The binder covers a mixed surface on its target, a STAS domain-containing protein from Streptomycetaceae. Helices supply a patch of nonpolar side chains and an arginine, while neighboring loops are rich in acidic residues. The binder is a 120-residue nanobody. All structures and binding effects described here are computed, and none has been measured.

Target sequence: MAMVYADGVLRVERVGPPSVVRLAGEVDADNCVHVRSALDAQRTGYAGDVCVDAAFLEFIDVAGVRTLVETAGRMPSGLSVVVRSASVELCDLVSLAGWDGAPGLVLEKAVQR

Starting nanobody: DVQLVESGGGLVQAGGSLRLSCAASGFPLSDDLMYWGRQAPGKGREWVSGINPGSDKIAYASSVKGRFTISRDNAKNTLYLQMNNLKPEDTALYYCARYSYAGDTDLEYWGQGTQVTVSS

Structure prediction before any mutation:
């Protein structure tokens, strides 16, 4: 497990094997660049899906959701950005923004209990 | 110059109602995704409700569903949040936010917020 980025509101960690990008805390327009950097490093350094663990993600704004969508759009054909433990709020933001059909994005919903 | 100005907050007893307003200037709010968030003292931010540009998709956080109603009045360039059956847990700074579909900016503009305090 390696810390990729941390500030007072967001932690981005690489955990594994297999390598997974874990998001903890809050993602917004001010810090989503660090999420993009971690996902891009995973995408270019690994041949499979890019897996994101969102179980500890407490808040994400639309700019953060856009970062996931844009990374998914850069995935090779047949590969995806897979977001594990996606909150209802994350899924709702994706739908409200009109990105629920975005190519290469897979949302695996959290257990709500 | 983009501005979002929230109003309508205040002190209210549990079970009461408030209507929050978010007056937008510098852009037509009809073109953008609009949403309400809140932040209680010492807590992280919480998404509350959102409405898409066409007003045909609306979503609510589970903690407020059935009690809060989001709406917009495009002629007044104003977003609303009707809050009914308020609980002490709803105490927070409430802010509105917008996301622009301009393509080359992913900036979200947040207002400075309006305080809602619910006493038991």
């Amino acid at each position: 497990m390696a810390m990729v980025y941390a500030d007072g509101v967001l932690r981005v960690e690489r955990v594994g094997p297999p390598s997974v990008v874990r998001l903890a805390g809050e993602v917004d327009a001010d810090n989503c660049v660090h999420v993009r950097s971690a996902l891009d490093a995973q995408r270019t350094g690994y041949a499979g899906d890019v897996c994101v663990d969102a179980a500890f993600l407490e808040f994400i704004d639309v700019a953060g959701v856009r970062t996931l969508v844009e990374t998914a759009g850069r995935m090779p054909s047949g590969l995806s950005v897979v977001v594990r433990s996606a909150s209802v709020e994350l899924c709702d933001l994706v739908s409200l923004a009109g990105w629920d059909g975005a190519p290469g994005l897979v949302l695996e919903k959290a257990v709500q209990r | 110059d983009v501005q979002l100005v929230e109003s309508g907050g205040g002190l209210v007893q549990a079970g009461g109602s408030l209507r929050l307003s978010c007056a937008a200037s510098g852009f037509p709010l009809s073109d953008d995704l609009m949403y309400w968030g809140r932040q209680a003292p010492g807590k992280g931010r919480e998404w509350v409700s959102g409405i898409n540009p066409g007003s045909d998709k609306i979503a609510y956080a589970s903690s407020v569903k059935g009690r809060f109603t989001i709406s917009r009045d495009n002629a007044k360039n104003t977003l609303y949040l009707q809050m009914n059956n308020l609980k002490p847990e709803d105490t927070a700074l409430y802010y509105c936010a917008r996301y622009s579909y301009a393509g080359d900016t992913d900036l979200e503009y947040w207002g400075q917020g309006t305080q809602v305090t619910v006493s038991s």

Residues are numbered sequentially along each chain, without an antibody numbering scheme. In the starting model, the binder's CDR loops meet target V62, A63, R66, L96 and A97. Its framework also takes part: R45 forms salt bridges with target E26 and D28, and W47 lies against target E89, L93 and L96. Each variant is built on and compared with the current lead, initially this starting design.

## Variant 1: N52Y

The predicted verdict on N52Y is much weaker binding. In CDR2, N52 only grazes target L96, whereas tyrosine lies against L96, A97 and G98. Elsewhere, binder W47, A59 and E108 lose their packing against target L96, D92 and D61, respectively. Making room for the ring may unsettle the wider interface.

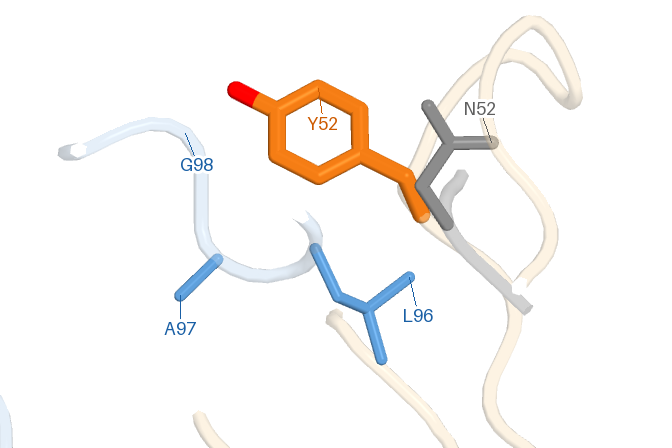
N52Y is shown with the old side chain in gray, the new one in orange, and target L96, A97 and G98 in blue. Dashes in these pictures mark polar contacts in a single prediction; the description keeps to bonds found in a majority of the models.

## Variant 2: Y101L

Y101L is expected to leave complex formation about the same. Leucine keeps this CDR3 position against target A97 but cannot make tyrosine's hydrogen bond to its backbone. Binder W110 also leaves target D61, while binder K57 gains a salt bridge to target D100 that may offset the losses.

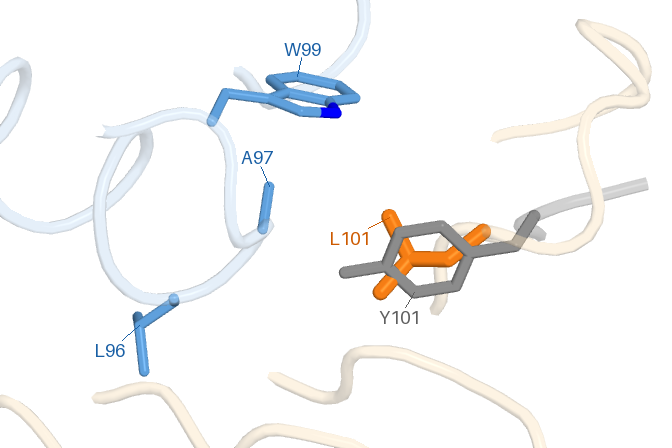
Y101L is shown beside target L96, A97 and W99.

## Variant 3: Y35F

If Y35F is introduced, the prediction is essentially no change. Without its hydroxyl, this CDR1 ring still meets target V62 and adds L93, while binder W47 loses target L96 and binder E108 loses target V62. The hydroxyl appears dispensable.

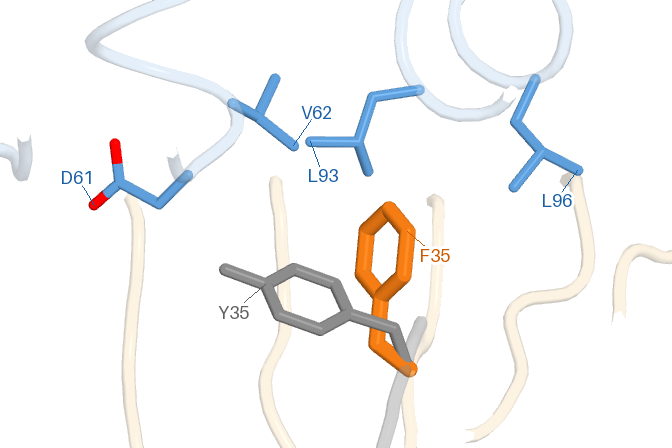
Y35F is shown with target D61, V62, L93 and L96.

## Variant 4: Y99Q

Y99Q, in the binder's CDR3, strongly disfavors binding in the model. Tyrosine rests against target V62 and W99 and hydrogen-bonds to target R66. Glutamine keeps only the V62 contact, suggesting that a flexible amide is a poor substitute for a hydroxyl held on a rigid ring.

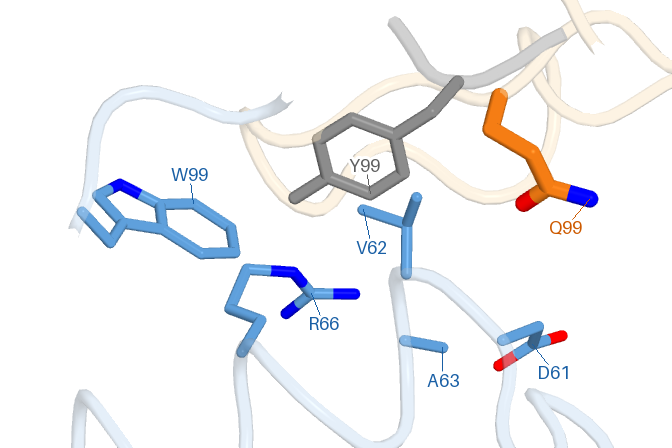
Y99Q is shown among target D61, V62, A63, R66 and W99.

## Variant 5: Y99M

Y99M seems, by prediction, to hurt binding greatly. Methionine likewise retains only target V62, and binder W110 loses target D61. Neither a polar nor a nonpolar chain replaces tyrosine, which probably serves by combining a flat packing surface with hydrogen bonding.

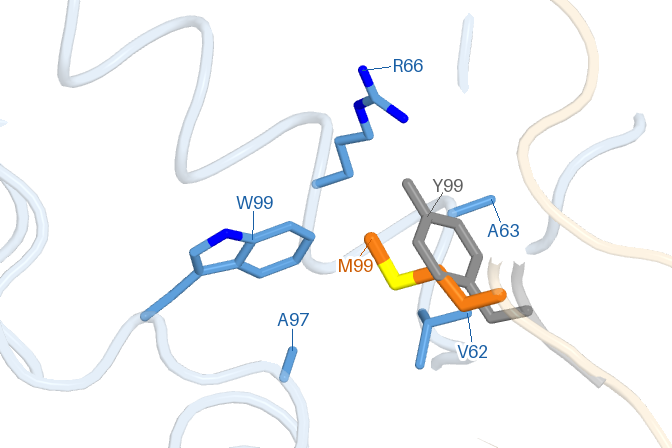
Y99M is shown among target V62, A63, R66, A97 and W99.

## Variant 6: Y35W

The computed verdict on Y35W is steady binding. The larger ring trades contact with target V62 for target F59. Tyrosine, phenylalanine and tryptophan thus fare alike here despite their different contacts.

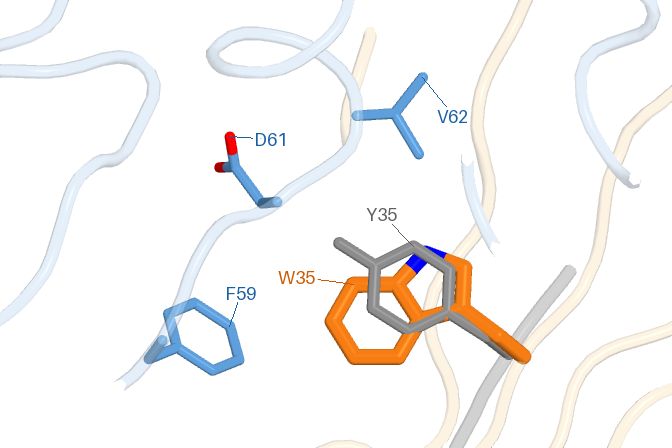
Y35W is shown with target F59, D61 and V62.

## Variant 7: I51Q

I51Q likely leaves complex formation unaffected, according to the model. Both side chains at this CDR2 position merely brush target L96, which may explain the tolerance for added polarity. Binder W110 loses target D61 without evident cost.

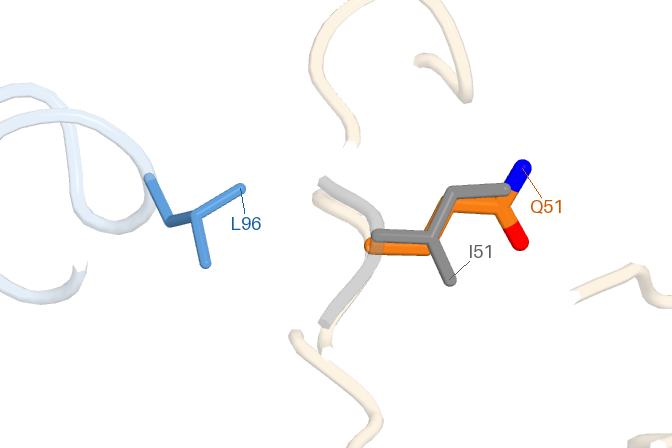
I51Q is shown near target L96.

## Variant 8: Y35N

If Y35N is introduced, binding is predicted to improve. Tyrosine presses against target V62, whereas the smaller asparagine only skims V62, L93 and L96. No new bond explains the gain; removing the ring may let the surrounding residues fit more comfortably. Y35N is carried forward as the current lead.

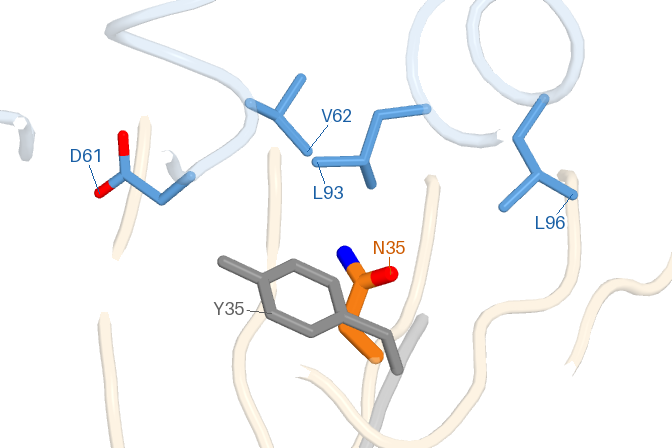
Y35N is shown with target D61, V62, L93 and L96.

## Variant 9: N35L

N35L, in CDR1, has a neutral influence on predicted binding. Leucine skims the same target residues as asparagine. Binder W47 exchanges target E89 for F59 and a hydrogen bond to the I60 backbone, binder K57 pairs with target D100, and binder R45 loses packing against target E26. Since leucine matches asparagine, avoiding aromatic bulk probably matters more here than polarity. The current lead keeps N35.

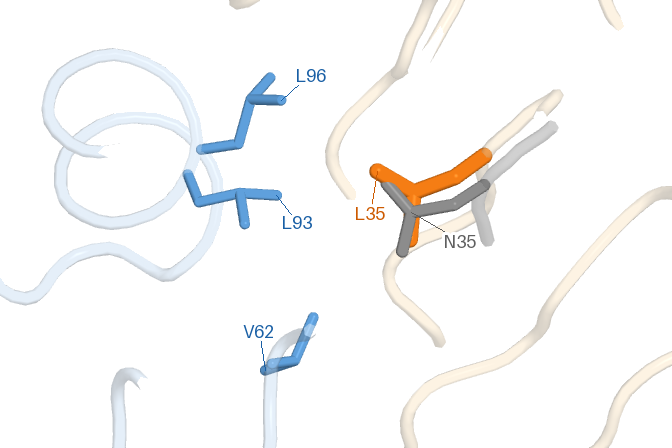
N35L is shown with target V62, L93 and L96.

## Variant 10: E108V

E108V seems to hurt binding in the model. Although close to the like charge of target D61, this CDR3 glutamate packs against D61 and V62 and hydrogen-bonds to the backbone of V62 and A63. Valine's side chain cannot make such bonds and meets target A29 instead. Binder Y99 also loses target W99, and binder W110 loses target D61. These losses apparently outweigh any relief from repulsion.

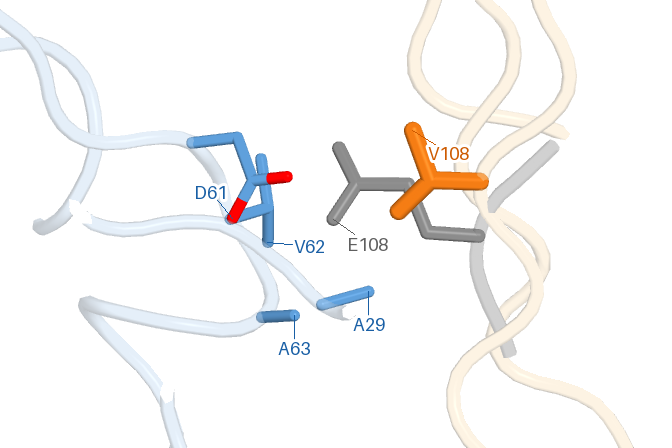
E108V is shown with target A29, D61, V62 and A63.

## Variant 11: L33I

The predicted verdict on L33I is much weaker binding. Both isomers at this CDR1 position contact target V62, L96 and A97. Binder Y99 gains target A63, but binder Y101 and E108 lose packing against target A97 and V62, respectively. These shifts hardly explain so large an effect, though branching nearer the backbone may disturb a close fit.

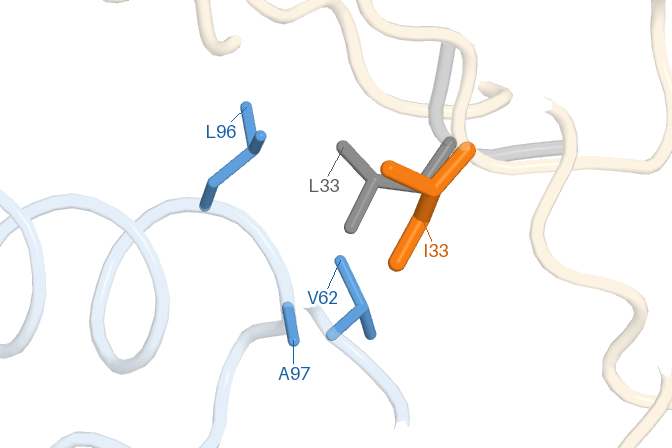
L33I is shown against target V62, L96 and A97.

## Variant 12: E108R

E108R is expected to disfavor complex formation. Arginine forms salt bridges with target D28, D30 and D61 but gives up glutamate's hydrogen bonds to the target backbone. Binder Y99 gains target D61 while losing target R66 and W99, and binder W110 leaves D61. Complementary charge apparently cannot pay for this disruption.

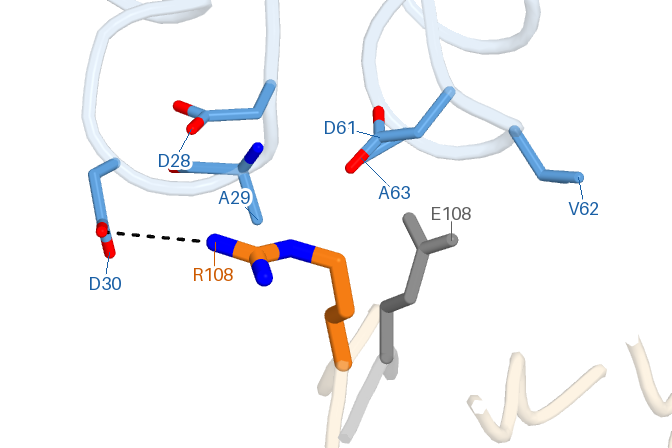
E108R is shown with target D28, A29, D30, D61, V62 and A63.

## Variant 13: A59Q

If A59Q is introduced, the prediction is severe impairment. In CDR2, alanine's methyl group sits against target D92 and L96. Glutamine may be too large for that space, but the variant cannot be placed reliably on the target, so its contacts are unknown.

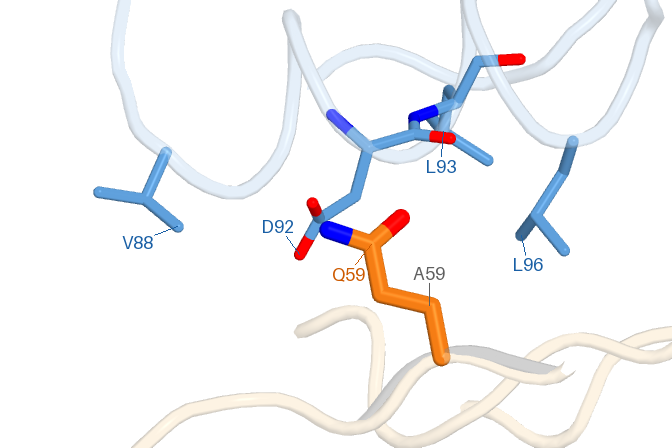
A59Q is overlaid on the current lead's pose, beside target V88, D92, L93 and L96.

## Variant 14: L107F

L107F, in CDR3, is neutral for modelled binding. Leucine scarcely reaches target R66, and phenylalanine makes no lasting contact, so the added bulk seems to have nothing to engage.

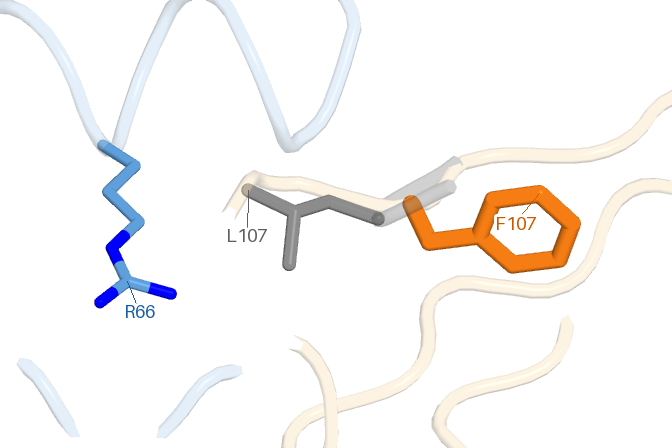
L107F is shown near target R66.

## Variant 15: D31N

D31N seems not to matter for predicted binding. Neither residue at this CDR1 position consistently touches the target. The charge removed is probably too remote from the target's acidic groups to count.

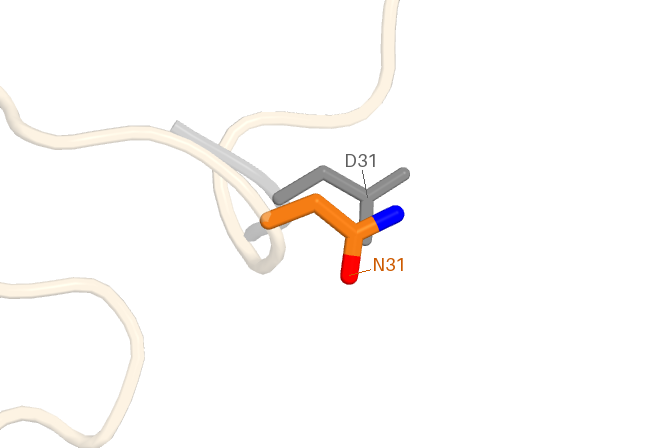
D31N is shown with no target residue close enough to draw.

## Variant 16: E108D

The computed verdict on E108D is improved binding. The shorter acid gives up the hydrogen bonds to the target backbone, but it no longer sits close to target D61, rests against A29 and forms a salt bridge with R66. Binder Y99 switches its hydrogen bond from target R66 to D61. Binder K57 gains target L96, while binder A59 loses target D92 and L96.

Exchanging repulsion for attraction plausibly drives the gain. Valine and arginine also remove the repulsion, but neither can form a salt bridge with target R66. E108D joins Y35N in the current lead.

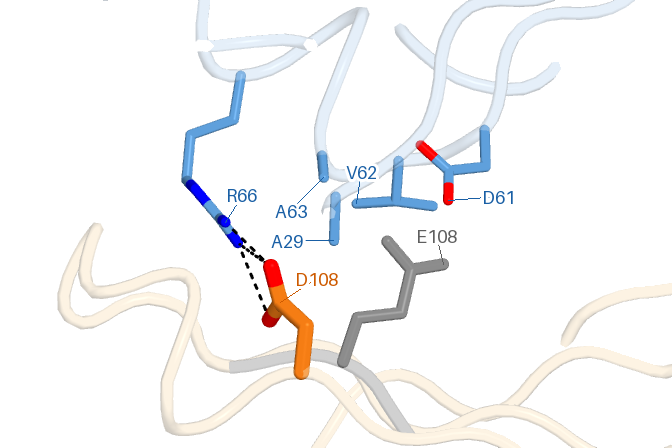
E108D is shown with target A29, D61, V62, A63 and R66.

## Variant 17: G103H

G103H is predicted to leave complex formation largely unaffected. This CDR3 glycine lightly touches target R66 and E70, and histidine finds no consistent partner, as might be expected at the rim of an interface. The mutation is not kept.

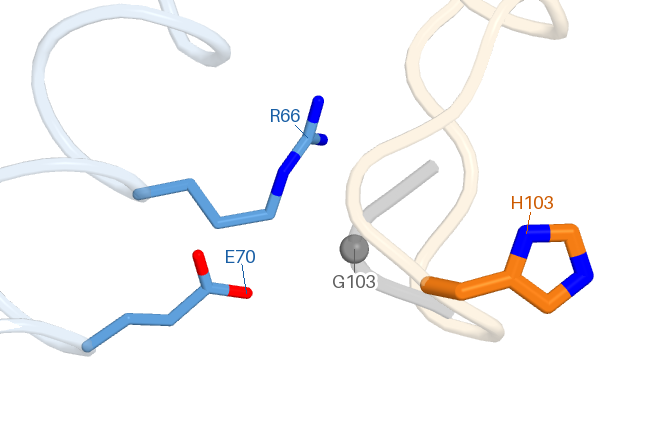
G103H is shown near target R66 and E70.

## The final design

The best design is Y35N/E108D, with a confidently modelled interface and far better predicted binding than the starting nanobody.

Final sequence: DVQLVESGGGLVQAGGSLRLSCAASGFPLSDDLMNWGRQAPGKGREWVSGINPGSDKIAYASSVKGRFTISRDNAKNTLYLQMNNLKPEDTALYYCARYSYAGDTDLDYWGQGTQVTVSS

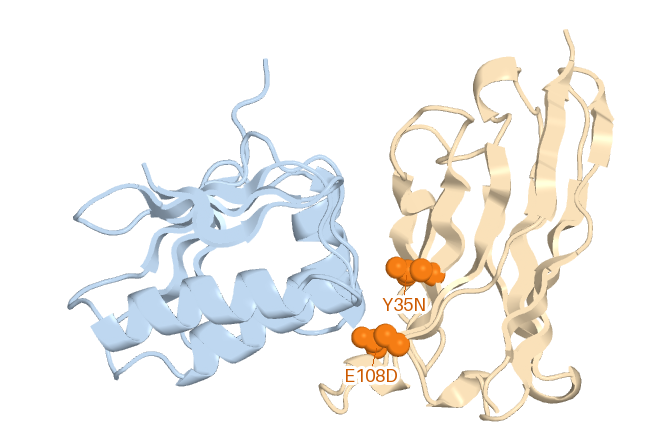
The final complex is shown with the target in pale blue, the binder in pale orange and the Y35N/E108D side chains as orange spheres.

## What this target wants

The predictions favor leucine at binder position 33, against target L96 and A97, and tyrosine at 99, against target D61, V62 and A63. They prefer a smaller, nonaromatic residue at binder position 35, either asparagine or leucine, and a short acid at 108 that pairs with target R66.

Around these, binder R45 pairs with target E26 and D28, binder W47 covers target E89, D92 and L93, binder K57 bonds to the backbone of target S95, and binder W110 lies along target D28 to D30. These positions are never varied, so their value is inferred from contacts alone. Binder positions 31, 51, 101, 103 and 107 tolerate the substitutions tried.

In the binder, the predictions disfavor isoleucine at 33, tyrosine at 52, glutamine at 59, glutamine or methionine at 99, and valine or arginine at 108. They favor side chains that fit alongside their neighbors over those that add packing or salt bridges at the expense of the surrounding interface.